Student: I want to start with the surface the binder covers. The target is a MazG-like nucleotide pyrophosphohydrolase from an unclassified member of the Caudoviricetes, the tailed phages, and the sequence may be only one domain of it. Target sequence: MSAYDRLRERLESTRGGFLTDLEVSVSDLEELLDEVGSGYEYAVQMADKWSGKAQDLSVVDWMSEEEARKELAYCLKNNKLRMEMGRKLFNTFALVRRRKAGEIEVVDTARQLP
The binder is a nanobody, numbered here straight along its chain and not by an antibody scheme. Starting binder sequence: QVQLQESGGGLVQAGGSLRLSCVASGRTSSRYSTVWFRQAPGKERKFVAAIIDGETYYAESVKGRFTISRDNAKNTVHLQMNSLKPEDTAVYYCHSFFYGDPDSYWGKGTQVTVSS

Predicted structure:
Amino acid sequence: MSAYDRLRERLESTRGGFLTDLEVSVSDLEELLDEVGSGYEYAVQMADKWSGKAQDLSVVDWMSEEEARKELAYCLKNNKLRMEMGRKLFNTFALVRRRKAGEIEVVDTARQLP
Amino acid sequence: QVQLQESGGGLVQAGGSLRLSCVASGRTSSRYSTVWFRQAPGKERKFVAAIIDGETYYAESVKGRFTISRDNAKNTVHLQMNSLKPEDTAVYYCHSFFYGDPDSYWGKGTQVTVSS
């Protein structure tokens, strides 16, 4: 049984009560927050410094946060070297994230649509 | 950690050639960038050539004479120096950083002396 299922059961057990305080496990909240955080994927988006034209997000490589931060650090160091060599033009970089394509959730079994 | 070691320096007459190598050892990655710098006595360290994500770059003073290349199988970057001039006399340093490593590394340097 997941932390989500445990928290939902606690919420359901208090439904219909008048202004009820809900006691929940700190560890269940921490587990759920961690699972929500893991629902993201990350990328490094490059932009041309002078035009401001950013790389199309449909062509970036989406990856884990750890991998994206390594990629960003590497890109920034390469850009610093280009500057030290006297290059006038260089790119800027942004760390971006998006929700992974979600699992299908059953919201209402009789009414859920694709 | 990573250690860089330059080699291939020496004394050569003007018009001659030398091939420098920068060998990386330790905790490395096959994805890395390297810049060669040189420093003449009493002068600031100056950019010579670089290989960054497979792209090569050269200082104007060495274009057409120097070629940088990389042998990933040996974690080695080479600087082929042709048509050497007395003005190329300096200590040559490699400076590298590796994907996934927050630090950058310098070699100890190798002396190149070009006599007229």
What does the covered surface look like?

Tutor: It is mostly helical, running from the target's Glu67 to Arg87. Tyr74, Leu81 and Met85 give it a greasy middle. Around them sit positive charges (Lys70, Lys77, Arg82, Arg87), negative ones (Glu67, Glu71, Glu84) and the polar Asn78. All three CDRs of the binder reach it. In CDR1, Arg31 pairs with Glu71 and Ser33 hydrogen-bonds to Tyr74 and Asn78. In CDR2, Ile52 lies across Asn78, Leu81, Arg82 and Met85. In CDR3, Phe97 and Tyr99 cover the Tyr74 end.

Student: How do we know what each mutation does?

Tutor: Only by computation. Nothing has been tested at the bench: the structures are modelled, and each effect is judged from how well a structure prediction model rates the interface. Whether any of these designs really binds is unknown.

Student: The first variant is Thr56Ile + Pro102Asp. Thr56, in CDR2, has no lasting contact with the target. Pro102, in CDR3, makes a backbone hydrogen bond to the target's Lys77. Does the pair give the target a stronger partner than the starting design?

Tutor: Yes, a stronger partner, by prediction, so both mutations are carried forward as the current lead. Asp102 keeps the backbone hydrogen bond and adds a salt bridge to Lys77, while Ile56 still touches nothing consistently. A negative charge beside a lysine is a plausible reason, but the two mutations came together, so neither can be given the credit.

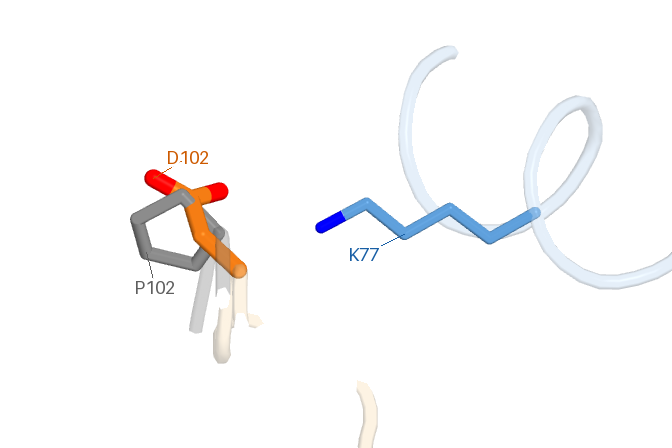
Pro102Asp in close-up, with the old side chain in gray, the new one in orange and the target's Lys77 in blue. In every panel, a dashed line is a polar contact in that particular model; the text goes by what most predictions agree on, which may be fewer bonds.

Student: Next is Tyr32Asn in CDR1. Tyr32 meets the target through a backbone hydrogen bond to Tyr74. How would you characterise the effect on binding?

Tutor: Neutral: predicted binding is about the same, and the current lead stays. Asn32 makes the same backbone hydrogen bond, and the binder's Asp53 picks up one to Tyr74. Since the contact at position 32 comes from the backbone, the side chain probably matters little.

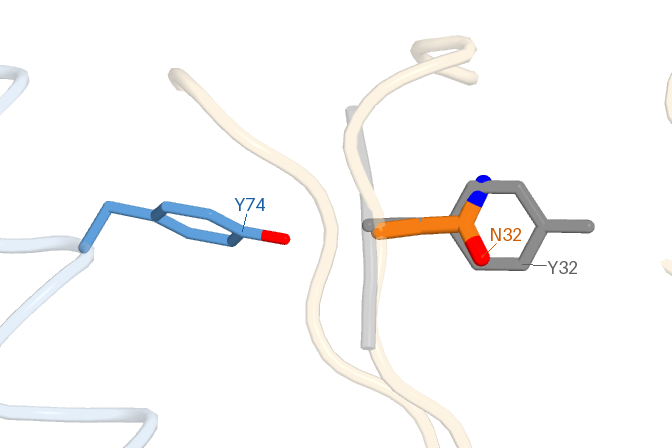
Tyr32Asn in close-up, with the target's Tyr74.

Student: And Tyr32Thr, at the same position and with the same backbone contact to lose or keep? Does it favour binding or disfavour it?

Tutor: Neither, it seems, in the prediction, and the lead is unchanged. Thr32 also keeps the backbone hydrogen bond to Tyr74. Two quite different polar side chains have now replaced the tyrosine without a clear effect, which fits a contact made by the backbone.

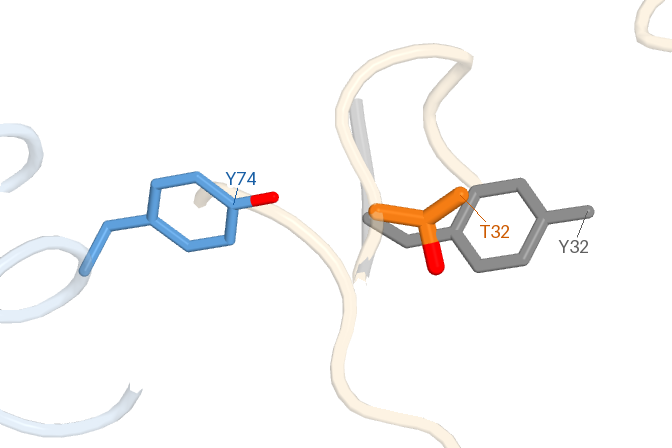
Tyr32Thr in close-up, with the target's Tyr74.

Student: Now Ile52Leu in CDR2. Ile52 lies against the target's Asn78, Leu81, Arg82 and Met85. Is the result a stronger partner than the current lead?

Tutor: No, an equivalent one, as far as the model can tell, so Ile52 stays. Leu52 still covers Asn78, Leu81 and Met85 but leaves Arg82, which the binder's Tyr57 now rests against. Elsewhere, Phe97 reaches Asn78, Val35 leaves Leu81, and Asp102 loses its salt bridge to Lys77. Leucine is as greasy as isoleucine and about the same size, which probably explains the small effect.

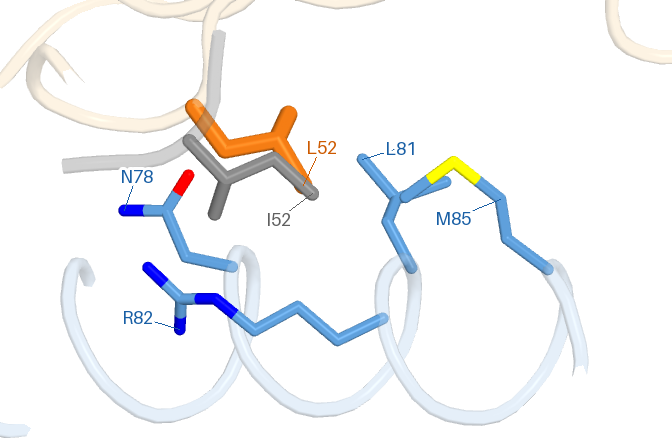
Ile52Leu in close-up, with the target's Asn78, Leu81, Arg82 and Met85.

Student: In CDR3 there is Tyr99Leu. In the current lead, Tyr99 lies over Lys70, Glu71 and Tyr74, and its side chain hydrogen-bonds to the backbone of Glu67. What is the effect of the mutation?

Tutor: Neutral: predicted binding is essentially unaltered, and Tyr99 is kept. Leu99 holds on to Glu71 and Tyr74 but gives up Lys70 and the hydrogen bond. Val35 also leaves Leu81, while the binder's Glu55 forms a salt bridge with the target's Lys49. Leucine can still offer a greasy surface to Tyr74, and that may be enough here.

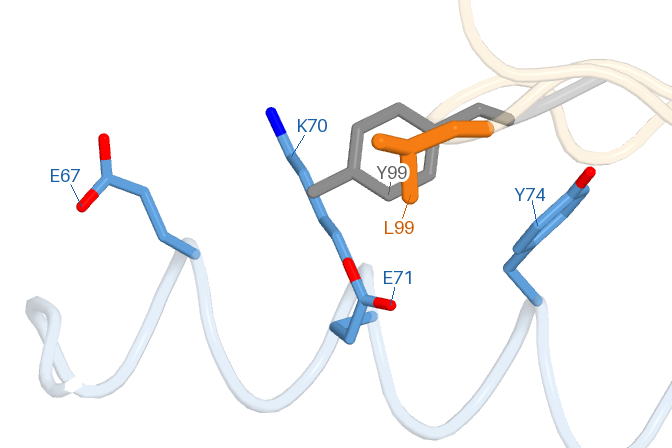
Tyr99Leu in close-up, with the target's Glu67, Lys70, Glu71 and Tyr74.

Student: Then Phe97Val, also in CDR3. In the current lead, Phe97 sits against Lys77 and Leu81. Does swapping it for valine favour binding or disfavour it?

Tutor: It favours it, and by a large margin in the prediction. Phe97Val joins Thr56Ile and Pro102Asp in the new current lead. Val97 touches the same two residues. The binder's Phe98 gains a backbone hydrogen bond to Lys77, while Asp102 loses both its backbone hydrogen bond and its salt bridge there. A smaller greasy side chain may simply fit better at this spot, but the contacts don't account for so large a gain.

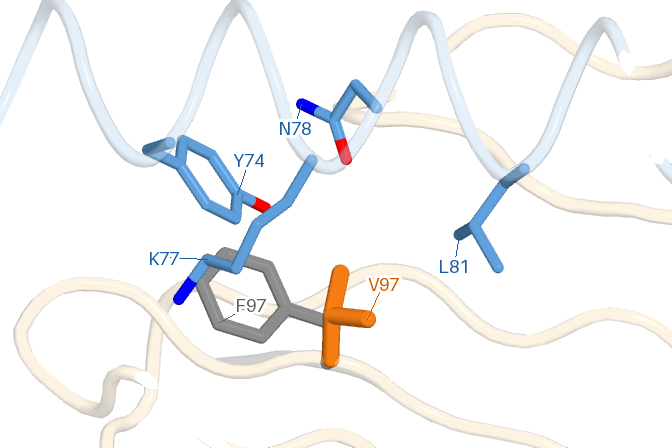
Phe97Val in close-up, with the target's Tyr74, Lys77, Asn78 and Leu81.

Student: On this new lead, the next variant is Asp53Glu + Phe98Tyr. Asp53, in CDR2, sits against Tyr74, and Phe98, in CDR3, has the backbone hydrogen bond to Lys77. Do we get a stronger partner?

Tutor: No, an equivalent one by prediction, and neither mutation is kept. Glu53 moves its contact to Asn78, touching it and hydrogen-bonding to it. Tyr98 keeps the backbone hydrogen bond to Lys77. The likely reason is that both replacements are conservative: one keeps the negative charge, the other the aromatic ring.

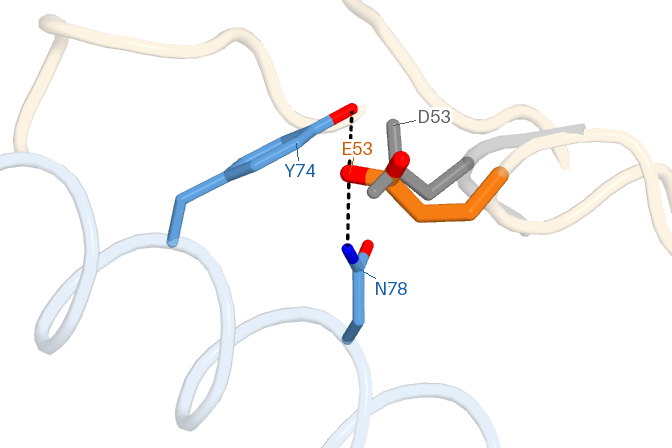
Asp53Glu in close-up, with the target's Tyr74 and Asn78.

Student: Another pair: Ser33Leu + Tyr99Leu. Ser33, in CDR1, hydrogen-bonds to Tyr74 and Asn78, and Tyr99 covers Lys70, Glu71 and Tyr74. What would you say of the effect?

Tutor: Unfavourable: predicted binding suffers badly, and the current lead stands. The model can't place this variant reliably, so there are no new contacts worth reading. Tyr99Leu alone was neutral on the earlier lead, which casts suspicion on Ser33Leu, but the pair by itself can't settle it.

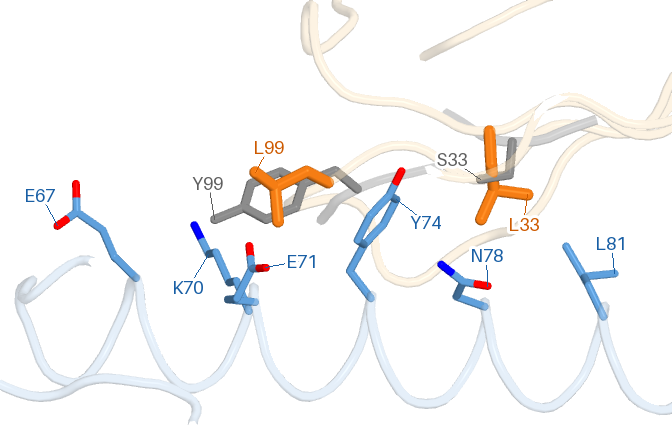
Ser33Leu and Tyr99Leu in close-up, with the target's Glu67, Lys70, Glu71, Tyr74, Asn78 and Leu81.

Student: What about His95Pro, at the start of CDR3? His95 rests against Leu81 and hydrogen-bonds to Glu84. Does the mutation favour binding or disfavour it?

Tutor: It strongly disfavours it, according to the prediction, so His95 stays. Again the modelled position is too uncertain to give contacts. Proline's side chain can't form a hydrogen bond, so losing the link to Glu84 is a likely part of the problem.

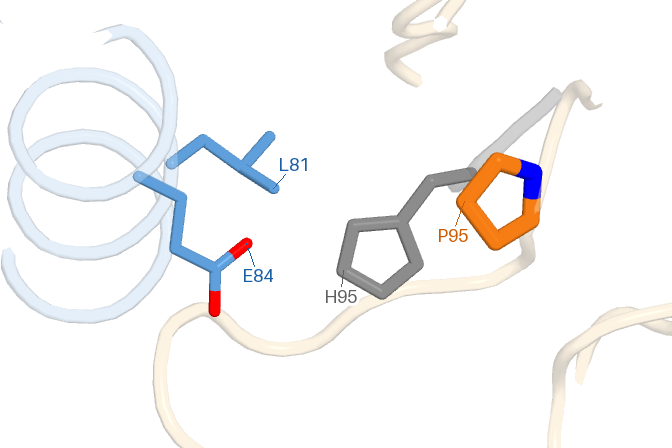
His95Pro in close-up, the variant laid onto the earlier design's pose, with the target's Leu81 and Glu84.

Student: Back in CDR1, the variant is Arg31Lys. Arg31 forms a salt bridge with Glu71 and lies against Tyr74. Is the lysine version a stronger partner than the current lead?

Tutor: No, an equivalent one in the model's judgement, and the arginine remains. Lys31 makes the same salt bridge and the same contact with Tyr74, while Tyr99 gains a side-chain hydrogen bond to the backbone of Glu67. Both residues carry a positive charge, which is probably what Glu71 needs.

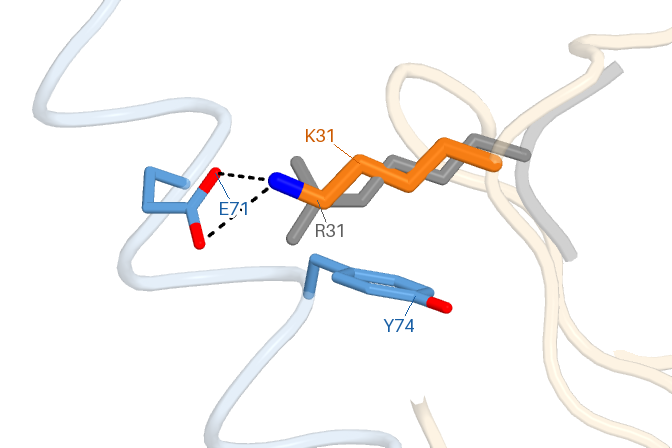
Arg31Lys in close-up, with the target's Glu71 and Tyr74.

Student: Tyr57Phe, in CDR2, removes only a hydroxyl. Tyr57 hydrogen-bonds to Arg82 and rests against Met85 and Arg87. How does binding respond?

Tutor: The effect is neutral: predicted binding barely moves, and Tyr57 is kept. Phe57 still covers Met85 and Arg87. The hydrogen bond to Arg82 is gone, and so is the salt bridge between the binder's Glu55 and Arg82. The aromatic ring probably does most of the work at this position.

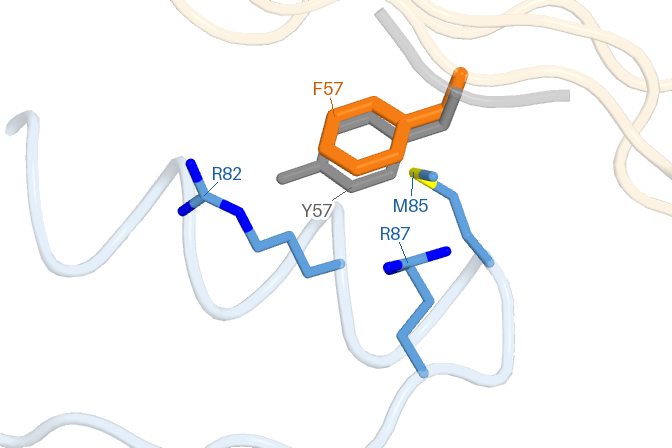
Tyr57Phe in close-up, with the target's Arg82, Met85 and Arg87.

Student: Asp53 comes up again, now as Asp53Asn. In the current lead the aspartate sits against Tyr74. Does losing its charge favour binding or disfavour it?

Tutor: Neither, it seems, from the prediction, so the lead doesn't change. Asn53 makes only marginal contact with Tyr74 and Asn78. The negative charge at position 53 is probably not important to this interface.

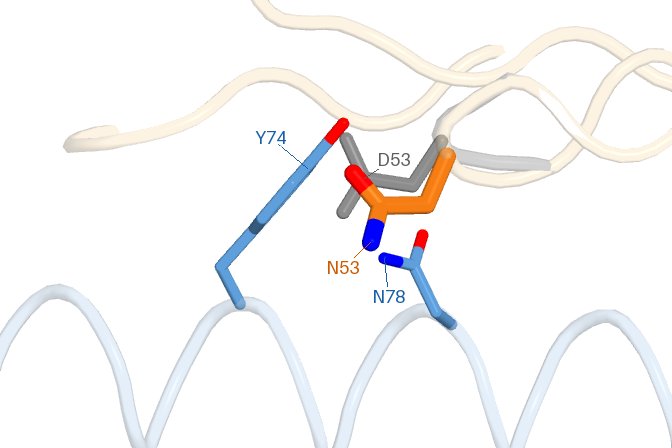
Asp53Asn in close-up, with the target's Tyr74 and Asn78.

Student: Here is Ser33Leu by itself. The serine's hydrogen bonds to Tyr74 and Asn78 are at stake. Does leucine make a stronger partner?

Tutor: No, a much weaker one by prediction, and Ser33 stays. This variant shows that Ser33Leu alone is enough for a large loss. Leu33 lies against Tyr74, Asn78 and Leu81 but has lost both hydrogen bonds. Around it, Ile52 lets go of Asn78 and Leu81, and Asp53 trades its contact with Tyr74 for a hydrogen bond to Asn78. Tyr99 also gains one to the backbone of Glu67. A larger, greasy side chain seems a poor substitute for a small polar one here.

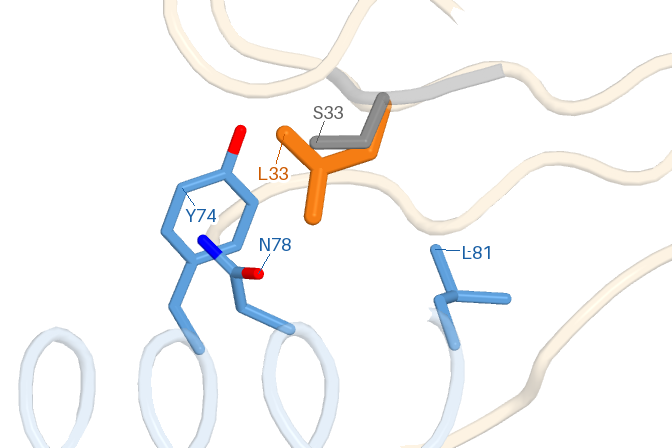
Ser33Leu in close-up, with the target's Tyr74, Asn78 and Leu81.

Student: In CDR3, the next variant is Phe98Gly + Tyr99Gln. Phe98 has its backbone hydrogen bond to Lys77, and Tyr99 covers Lys70, Glu71 and Tyr74. What is the effect?

Tutor: Unfavourable: predicted binding is plainly weaker, and the lead is retained. Gly98 keeps the backbone hydrogen bond. Gln99 hydrogen-bonds to Glu71 and still touches Tyr74, but leaves Lys70. Nearby, His95 loses its hydrogen bond to Glu84. Losing two aromatic rings at once may be the cause, though the pair doesn't show which one matters.

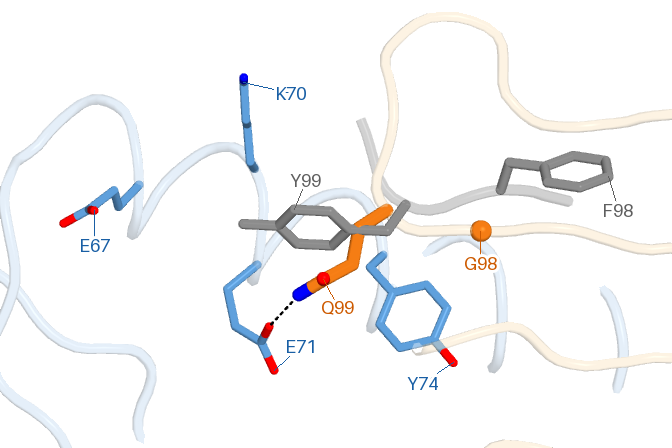
Phe98Gly and Tyr99Gln in close-up, with the target's Glu67, Lys70, Glu71 and Tyr74.

Student: Then Ala50Ile + Tyr99Asp. Ala50, in CDR2, touches Met85, and Tyr99 has the contacts we just named. Is binding favoured or disfavoured?

Tutor: Heavily disfavoured, the model predicts, and neither mutation is carried forward. Ile50 reaches Leu81 as well as Met85, but Ile52 loses its hold on those same two residues and Val35 leaves Met85. Asp99 touches only Tyr74. A negative charge near Glu71 is probably unwelcome, but the crowding around position 50 could matter just as much.

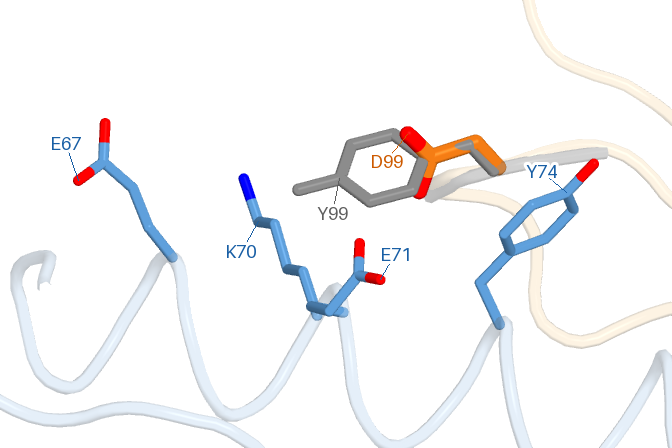
Tyr99Asp in close-up, with the target's Glu67, Lys70, Glu71 and Tyr74.

Student: Ala50 changes again in Ala50Pro + Ile52Phe. Ala50 touches Met85, and Ile52 covers Asn78, Leu81, Arg82 and Met85. Does this pair outdo the current lead?

Tutor: No, it is predicted to be a weaker partner, so the lead holds. Pro50 and Phe52 touch exactly the residues their predecessors did. Tyr57 loses its hydrogen bond to Arg82, but Tyr57Phe lost it too with little effect. The contacts therefore don't explain the drop, and the two mutations can't be separated.

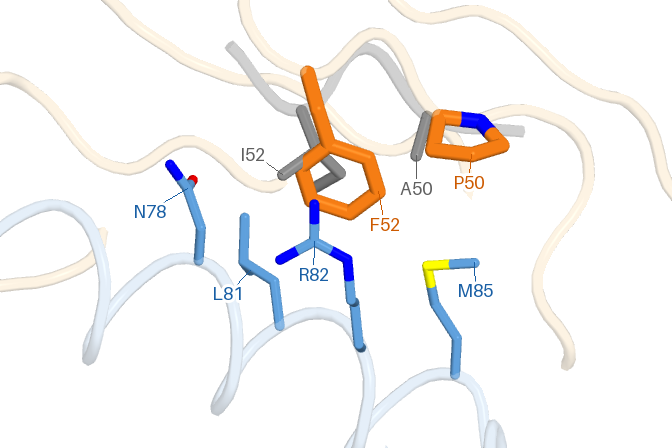
Ala50Pro and Ile52Phe in close-up, with the target's Asn78, Leu81, Arg82 and Met85.

Student: One more at Ser33, this time Ser33Trp, with the same two hydrogen bonds at stake. How would you characterise it?

Tutor: Unfavourable: predicted binding falls sharply, and Ser33 is kept. The model gives no dependable placement, so the new contacts are unknown. Tryptophan is far larger than serine, and like leucine it probably asks for room this spot doesn't have.

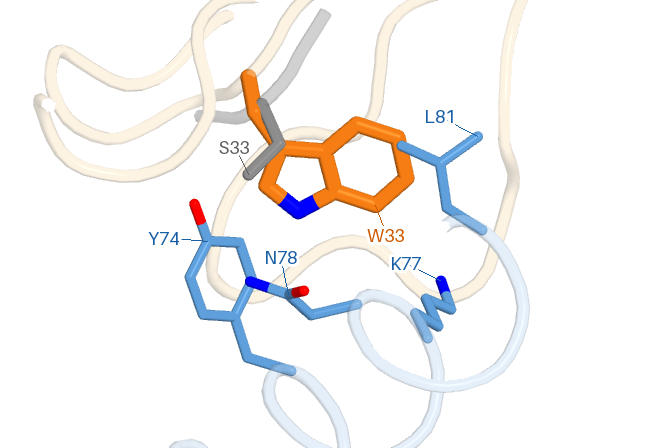
Ser33Trp in close-up, with the target's Tyr74, Lys77, Asn78 and Leu81.

Student: And Ile52Tyr? The isoleucine still spans Asn78, Leu81, Arg82 and Met85. Does tyrosine favour binding or disfavour it?

Tutor: It disfavours it, with a large predicted loss, and Ile52 stays. Tyr52 touches the same four residues, and Asp53 even gains a hydrogen bond to Tyr74, so the contact list doesn't explain the fall. The tyrosine's bulk is a reasonable suspect, since the similarly sized leucine was tolerated.

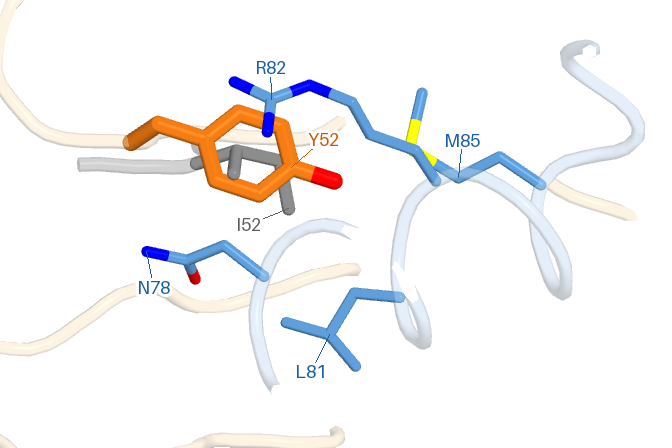
Ile52Tyr in close-up, with the target's Asn78, Leu81, Arg82 and Met85.

Student: That was the last variant. Which design comes out on top?

Tutor: The one carrying Thr56Ile, Pro102Asp and Phe97Val. It is predicted to be far better than the starting design, though the model is only moderately confident in its interface. Best design sequence: QVQLQESGGGLVQAGGSLRLSCVASGRTSSRYSTVWFRQAPGKERKFVAAIIDGEIYYAESVKGRFTISRDNAKNTVHLQMNSLKPEDTAVYYCHSVFYGDDDSYWGKGTQVTVSS

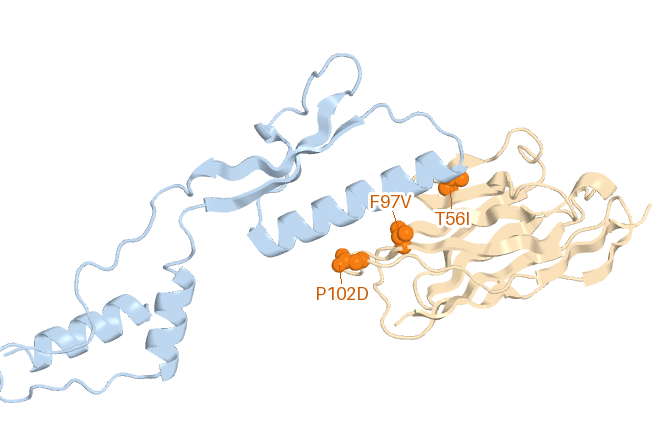
The whole final complex, with the target in pale blue, the binder in pale orange and the side chains that differ from the start as orange spheres.

Student: So what does this target want from a binder?

Tutor: The predictions favor a small polar residue at position 33, where serine can reach Tyr74 and Asn78; leucine and tryptophan both cost a great deal. At 52 they favor a mid-sized aliphatic side chain over the greasy middle. Isoleucine and leucine do equally well, tyrosine does badly, and phenylalanine fell short in a pair. At 97, valine is preferred to phenylalanine against Lys77 and Leu81. Histidine is worth keeping at 95, facing Leu81 and Glu84, though only proline was tried there.

Position 31 wants a positive charge for Glu71, and 57 an aromatic ring over Met85 and Arg87. At 99, a greasy side chain against Tyr74 looks safest: tyrosine and leucine were equivalent on the earlier lead, while glutamine and aspartate appeared only in pairs that lost. Alanine at 50 is best left alone, with the same caution about pairs. Asp102 came in with a gain, but its salt bridge to Lys77 later disappeared in a better design, so it isn't proven essential.

Positions 32 and 53 tolerate change, so they are good places to adjust other properties. Above all, avoid bulk at 33 and 52, and don't judge a variant by its contacts alone: Tyr52 kept every contact of Ile52 and was still predicted to be far worse.